# A minibinder against a (2Fe-2S) ferredoxin domain

The target is a (2Fe-2S) ferredoxin domain-containing protein from Rhodospirillales, and the sequence used may be just one domain of it. The binder has 91 residues. Nothing here is measured: all structures and effects on binding are computational predictions.

Target sequence: MPEDPPPFFDHHVFVCTNKGGCADEGSKKLAKHMKSQAKAMGLKRVRVNTTGCMGRCKFGPVFAVYPEGVWYSPQDRDDVEEILATHLRDGGRVERLMLPGRKR

Starting binder: LLHYYNRLEELKAEFEAALAEPGGEKEMQSIIIRFINVLLSVVPPGSEDGYVLKAQKKFADDMFKEGASQEELNDYFQFLLRVRNHILFGQ

Predicted structure:
Amino acid sequence: MPEDPPPFFDHHVFVCTNKGGCADEGSKKLAKHMKSQAKAMGLKRVRVNTTGCMGRCKFGPVFAVYPEGVWYSPQDRDDVEEILATHLRDGGRVERLMLPGRKR
Amino acid sequence: LLHYYNRLEELKAEFEAALAEPGGEKEMQSIIIRFINVLLSVVPPGSEDGYVLKAQKKFADDMFKEGASQEELNDYFQFLLRVRNHILFGQ
Repeated sequence: MPEDPPPFFDHHVFVCTNKGGCADEGSKKLAKHMKSQAKAMGLKRVRVNTTGCMGRCKFGPVFAVYPEGVWYSPQDRDDVEEILATHLRDGGRVERLMLPGRKR
Repeated sequence: LLHYYNRLEELKAEFEAALAEPGGEKEMQSIIIRFINVLLSVVPPGSEDGYVLKAQKKFADDMFKEGASQEELNDYFQFLLRVRNHILFGQ
């Protein structure tokens, strides 16, 4: 089988690692878990990147899933796995993890 | 809103023309940044989409430094068209 498809993707997840509010070390660990678990699940076209402040740090951790524009606050590895399975694999949403008050 | 959509369609046409030429990567890179900038001008300042578009621009710059191929640039542009659809049409 061909190895990895081009690195570009159906979903791009941005993870806030801003030190002042997003619990940047915890967020980095959760981002790493999302990357490895996506690979283990065979979800091919998912890209996860860390970034600075995305304006929602008081809810941290903050994961923004695009192109759909859905923002989550997973608290642990199980939450990340639920986002991967329910949203990225199956096309649903994990409503309990969605950030309140969406756009400003 | 139609005015921004027309601008984005012009950039899409320019991107397709650059894709058709050998060695078009630099023009494709320029168009990607301009496309993101137009999207940034559509969204409210301080919006969730605005923050993510700024992050997308940073990601694109890093991808360009890593030497993305025409195929990779095109695949990324197709993703950006879906982001445009989210922003303009709620998709």

The site spans target strands bearing His12, Phe14, Arg47, Tyr66 and Trp71, along with loops bearing Phe8, Phe9, Met54, Arg56 and Pro67. The binder meets it with helices 3 and 4. Each step makes one or more swaps in the baseline, the best design so far, and is compared with it.

## The target's N-terminal loop and Tyr66

Q: What happens when the first step changes the binder's methionine 63 to histidine and glutamate 72 to leucine?

A: The pair is predicted to strengthen binding and becomes the baseline. In helix 3, Met63 has no steady contact, while His63 grazes the target's Arg47. In helix 4, Glu72 lies against the target's Phe8, and Leu72 against Pro7. Leucine plausibly suits this nonpolar loop, though neither swap can be credited alone. The gain comes despite the binder's Gln56 losing its hydrogen bond to the target's His12.

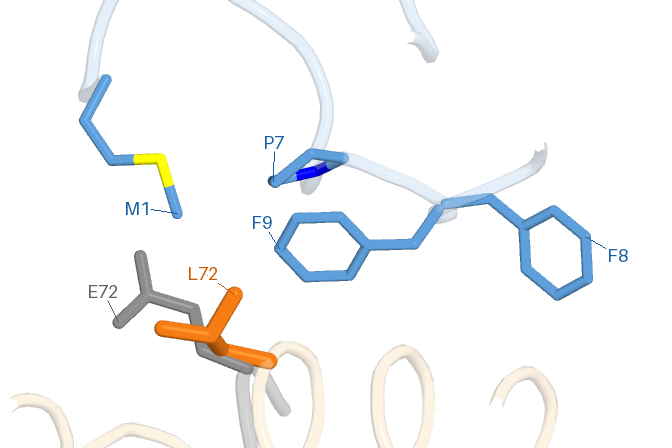
Glutamate 72 to leucine near the target's Pro7, Phe8 and Phe9, with the old side chain gray, the new one orange and target residues blue. Throughout, dashed lines are the polar contacts of just the one model drawn; some don't hold up in repeat predictions, and the text doesn't count them.

Q: How does aspartate 75 to threonine, in helix 4, compare?

A: It is predicted to be tolerated, with no clear gain, so Asp75 stays. Aspartate packs against the target's Pro7 and Phe8 and hydrogen-bonds to the Phe8 backbone. Threonine also reaches Pro5 and Pro6 and makes a backbone-to-backbone bond with Phe8, while the binder's Leu72 picks up Phe8. Touching more of the loop does not by itself improve the design.

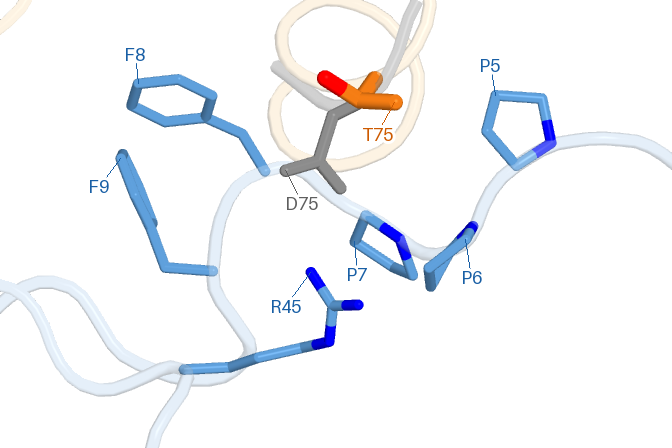
Aspartate 75 to threonine beside the target's loop from Pro5 to Phe9.

Q: What about aspartate 49 to lysine with glutamine 56 to isoleucine, both in helix 3?

A: This step is predicted to weaken binding and is dropped. Asp49 hydrogen-bonds to the target's Tyr66, which Lys49 only brushes. Ile56 rests on the target's Phe14 as glutamine does. The binder's Val83 and His86 gain contact with Tyr66, but the lost hydrogen bond may matter more.

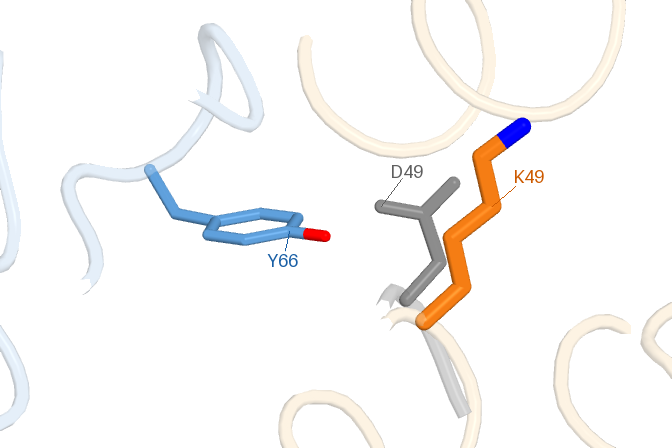
Aspartate 49 to lysine next to the target's Tyr66.

Q: What follows from leucine 72 to phenylalanine with phenylalanine 79 to asparagine?

A: The result is far inferior by the score, and no reliable binding pose emerges. In the baseline, Leu72 touches the target's Pro7, while Phe79, also in helix 4, nestles among Phe9, His11, His12, Tyr66 and Pro67. A small polar asparagine is unlikely to fill that ring-lined space, although this step does not separate the swaps.

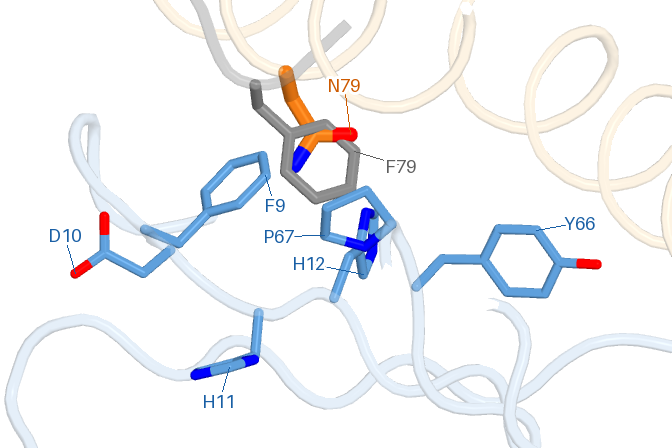
Phenylalanine 79 to asparagine among the target's Phe9, His12, Tyr66 and Pro67.

## Helix 3 and the surface around the target's Phe14 and Trp71

Q: What does valine 52 to isoleucine do?

A: It is predicted to be neutral, and valine remains. Val52 sits against the target's Phe14, Tyr66 and Trp71. Isoleucine keeps these neighbors and adds Ala64, so this aromatic patch appears to accept either branched hydrophobic side chain.

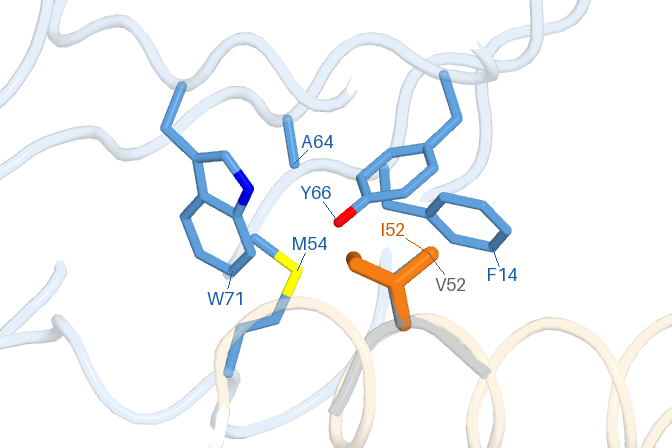
Valine 52 to isoleucine near the target's Phe14, Ala64, Tyr66 and Trp71.

Q: How does the binder fare with glutamate 48 to leucine and leucine 72 to phenylalanine?

A: The combination is predicted to be damaging and is set aside. Glu48 forms a salt bridge with the target's Arg56 and a hydrogen bond with Trp71. Leu48 lies against both but can make neither polar link. Phe72 gives up leucine's contact with the target's Pro7 and just skims Arg47. Either loss could account for the decline.

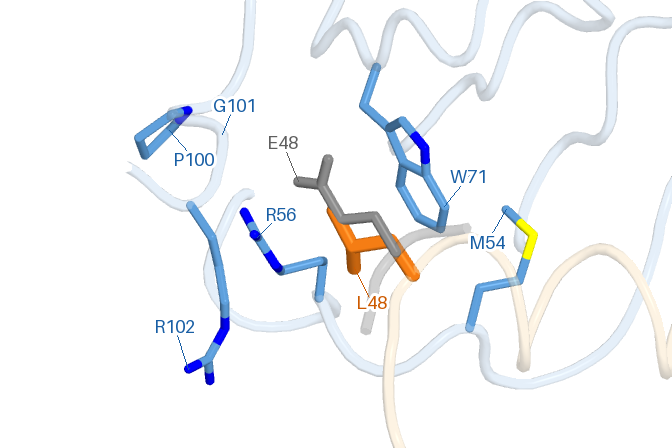
Glutamate 48 to leucine near the target's Met54, Arg56 and Trp71.

Q: And glutamate 48 to aspartate with tyrosine 51 to arginine?

A: Predicted binding is essentially unchanged, so the baseline stands. Asp48 keeps the salt bridge to the target's Arg56 and still touches Trp71, though without the hydrogen bond. Tyr51 leans on the target's Met54, and Arg51 on Met54 and Gly55. This suggests that charge matters more than length at binder position 48.

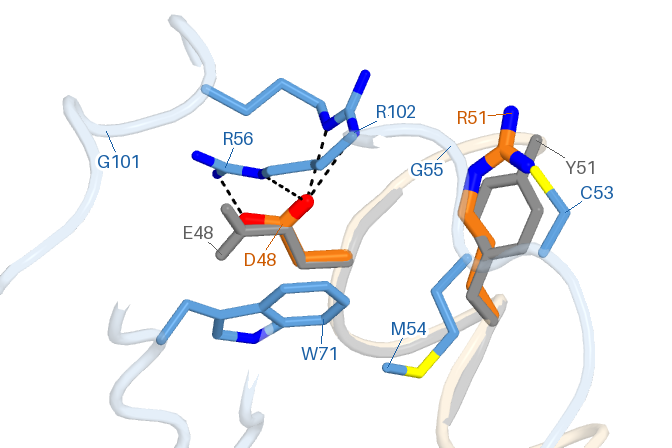
Glutamate 48 to aspartate and tyrosine 51 to arginine near the target's Met54, Gly55, Arg56 and Trp71.

Q: What is the effect of glutamine 56 to lysine?

A: It is predicted to weaken binding sharply, leaving the binder without a dependable pose, and is rejected. Gln56 rests on the target's Phe14, close to His12. Lysine brings a positive charge and cannot accept a hydrogen bond, which may make it a poor neighbor for that histidine.

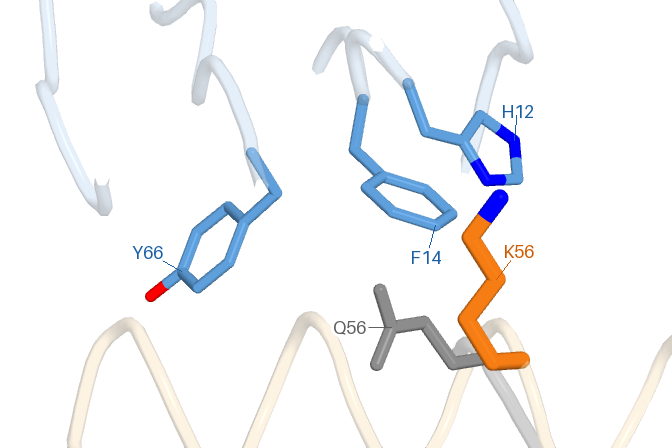
Glutamine 56 to lysine, overlaid on the baseline pose, by the target's His12, Phe14 and Tyr66.

Q: What comes of aspartate 49 to phenylalanine with aspartate 75 to glutamate?

A: The variant is greatly inferior by the score, and its placement is uncertain. In the baseline, Asp49 hydrogen-bonds to the target's Tyr66, and Asp75 to the backbone of Phe8. A phenyl ring cannot replace the first bond, and glutamate may be too long for the second. Their separate effects are unknown.

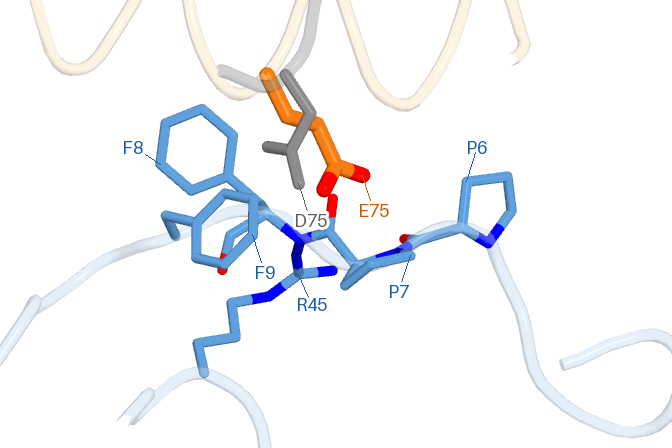
Aspartate 75 to glutamate, overlaid on the baseline pose, near the target's Pro7, Phe8, Phe9 and Arg45.

Q: How do glutamate 48 to arginine and aspartate 49 to isoleucine turn out?

A: Together they are predicted to be severely damaging, with no convincing complex, so both acids stay. Arg48 would put a positive charge where glutamate pairs with the target's Arg56, and Ile49 has no polar group to offer Tyr66. Repulsion and a missing hydrogen bond are both plausible causes.

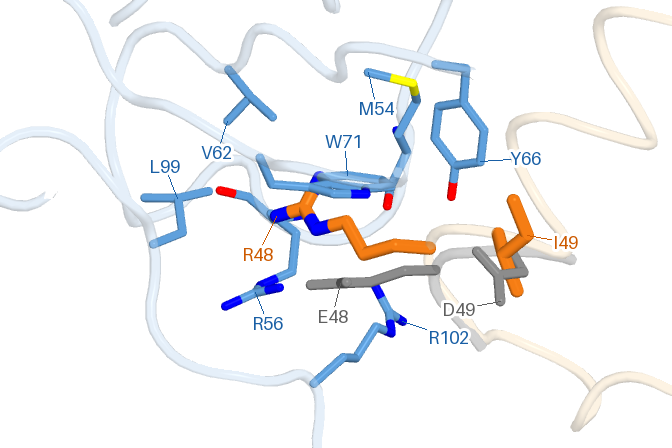
Glutamate 48 to arginine and aspartate 49 to isoleucine, overlaid on the baseline pose, near the target's Arg56, Tyr66 and Trp71.

## Around the target's His12 and Phe9

Q: What happens with glutamine 56 to glutamate?

A: The swap is predicted to be advantageous and joins the baseline. Where Gln56 only packs against the target's Phe14, Glu56 also touches His12 and hydrogen-bonds to it, restoring a link seen in the starting design. The binder's Leu72 gains contact with Phe8 too. A carboxylate probably makes a better partner for histidine while keeping glutamine's reach.

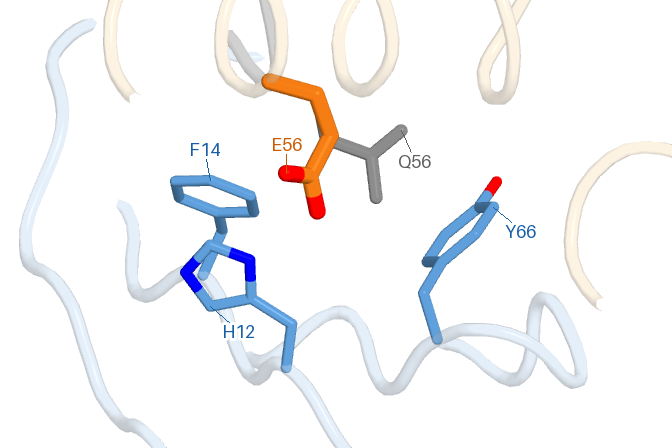
Glutamine 56 to glutamate beside the target's His12, Phe14 and Tyr66.

Q: What about tyrosine 76 to arginine, in helix 4?

A: It is predicted to weaken binding greatly, and the model finds no trustworthy arrangement. Tyr76, which is kept, packs against the target's Phe9. A flexible, charged arginine is presumably a poor substitute for that ring-to-ring contact.

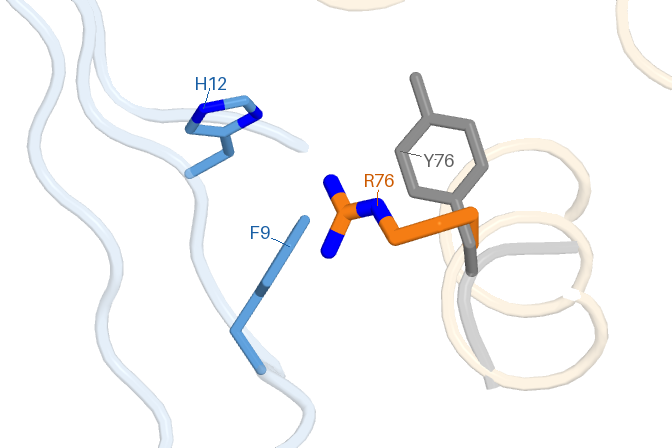
Tyrosine 76 to arginine, overlaid on the baseline pose, near the target's Phe9 and His12.

Q: How does glutamate 56 to aspartate compare?

A: It is far inferior by the score and yields no reliable pose. Aspartate has the same charge but is a methylene shorter, so it may be unable to bond with the target's His12 while covering Phe14, as Glu56 does. Charge alone does not seem to be enough here.

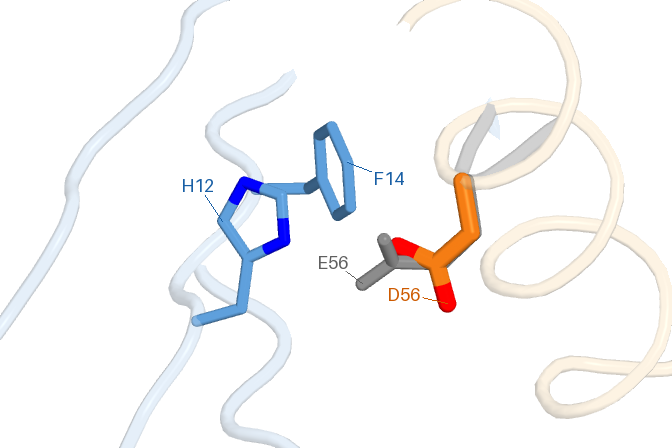
Glutamate 56 to aspartate, overlaid on the baseline pose, by the target's His12 and Phe14.

Q: What results from glutamate 56 to lysine with leucine 72 to valine?

A: The step is predicted to be highly damaging, with the binder's position left unresolved, and is discarded. Lysine removes the carboxylate that bonds to the target's His12, and valine shortens the side chain touching Phe8. Lys56 alone has already had a similar outcome, so valine need not be responsible.

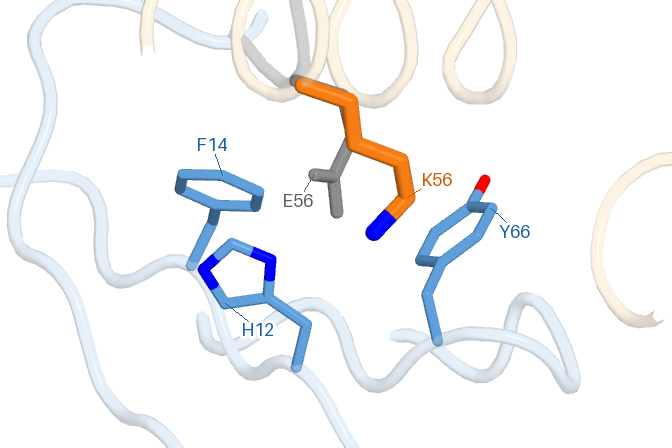
Glutamate 56 to lysine, overlaid on the baseline pose, near the target's His12, Phe14 and Tyr66.

## Along helix 4

Q: What does the binder's glutamate 71 to arginine change?

A: Predicted binding stays about level, and the swap is not adopted. Neither side chain makes steady contact with the target, which probably explains why reversing the charge matters so little.

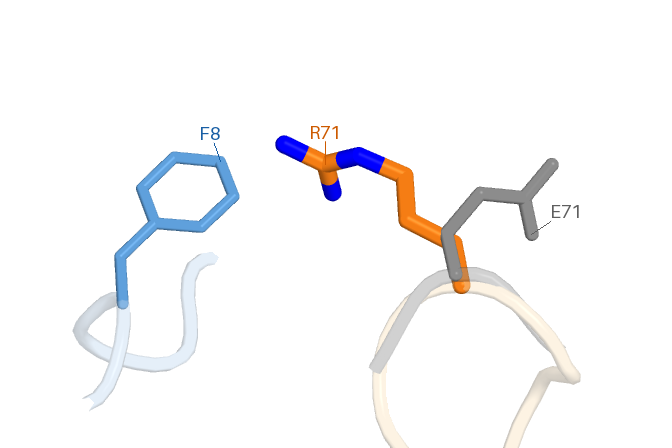
Glutamate 71 to arginine, shown with the target's Phe8.

Q: How does aspartate 75 to alanine fare?

A: It is predicted to weaken binding drastically, and no credible pose remains, so aspartate is retained. In this baseline, Asp75 touches the target's Phe8 and hydrogen-bonds to the Phe9 backbone. Since threonine is tolerated in the earlier baseline, the loop may need a compact polar side chain more than a negative charge.

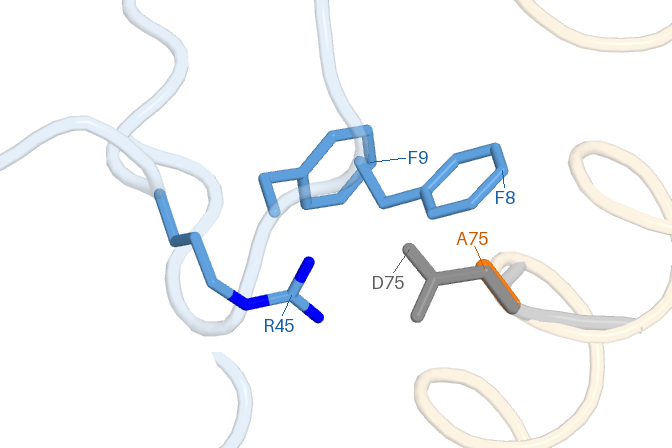
Aspartate 75 to alanine, overlaid on the baseline pose, near the target's Phe8, Phe9 and Arg45.

Q: And leucine 72 to alanine?

A: This swap is inferior by the score and is not kept. Leu72 rests on the target's Phe8, whereas Ala72 has no lasting contact. A methyl group appears too short to reach the loop.

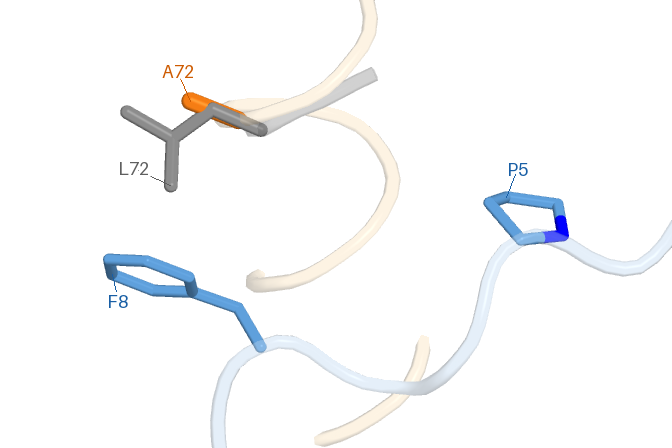
Leucine 72 to alanine near the target's Pro5 and Phe8.

Q: What is the effect of isoleucine 87 to valine?

A: It is predicted to strengthen binding and enters the baseline. Neither residue touches the target steadily, so the contacts do not explain the gain.

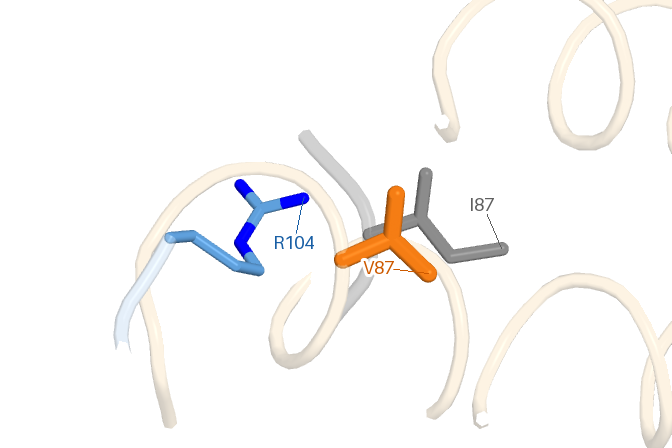
Isoleucine 87 to valine, shown with the target's Arg104.

## The whole interface

The best design carries glutamine 56 to glutamate, methionine 63 to histidine, glutamate 72 to leucine and isoleucine 87 to valine. It is far superior to the starting binder by the score, and its interface is modelled with confidence. In that model, the binder's His63 hydrogen-bonds to the target's Arg47, and Asp75 forms a salt bridge with Arg45.

Final binder: LLHYYNRLEELKAEFEAALAEPGGEKEMQSIIIRFINVLLSVVPPGSEDGYVLKAEKKFADDHFKEGASQELLNDYFQFLLRVRNHVLFGQ

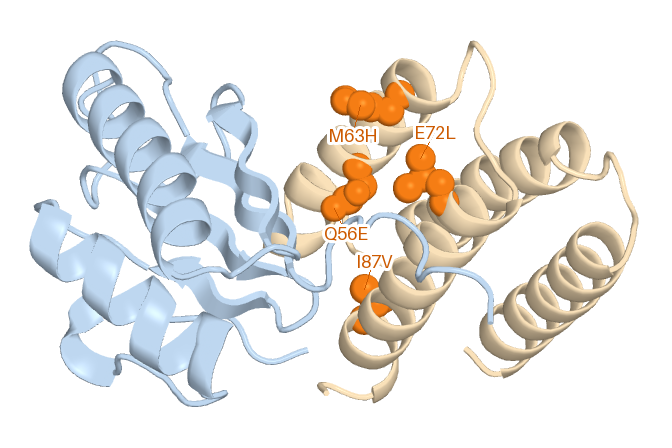
The final complex, with the target pale blue, the binder pale orange and side chains that differ from the start as orange spheres.

On helix 3, the predictions favor an acid at position 48 facing the target's Arg56, aspartate at 49 for Tyr66, and valine or isoleucine at 52 against Phe14, Tyr66 and Trp71. The evidence for 48 and 49 comes only from paired swaps. The clearest preference is at binder position 56, where glutamate offers both the reach and the hydrogen-bond acceptor that seem to suit the target's His12.

On helix 4, they favor leucine at 72 and a compact polar residue at 75 along the target's Phe8 loop, with aromatic rings at 76 and, less directly shown, 79 against Phe9 and its neighbors. The binder's Phe59, Arg82 and His86 also contribute contacts throughout, with Arg82 pairing with the target's Asp10, but they remain untested.

The predictions argue against lysine or aspartate at binder position 56, alanine at 72 or 75, and arginine at 76. They also discourage combinations that remove the acids at 48 and 49 or the ring at 79.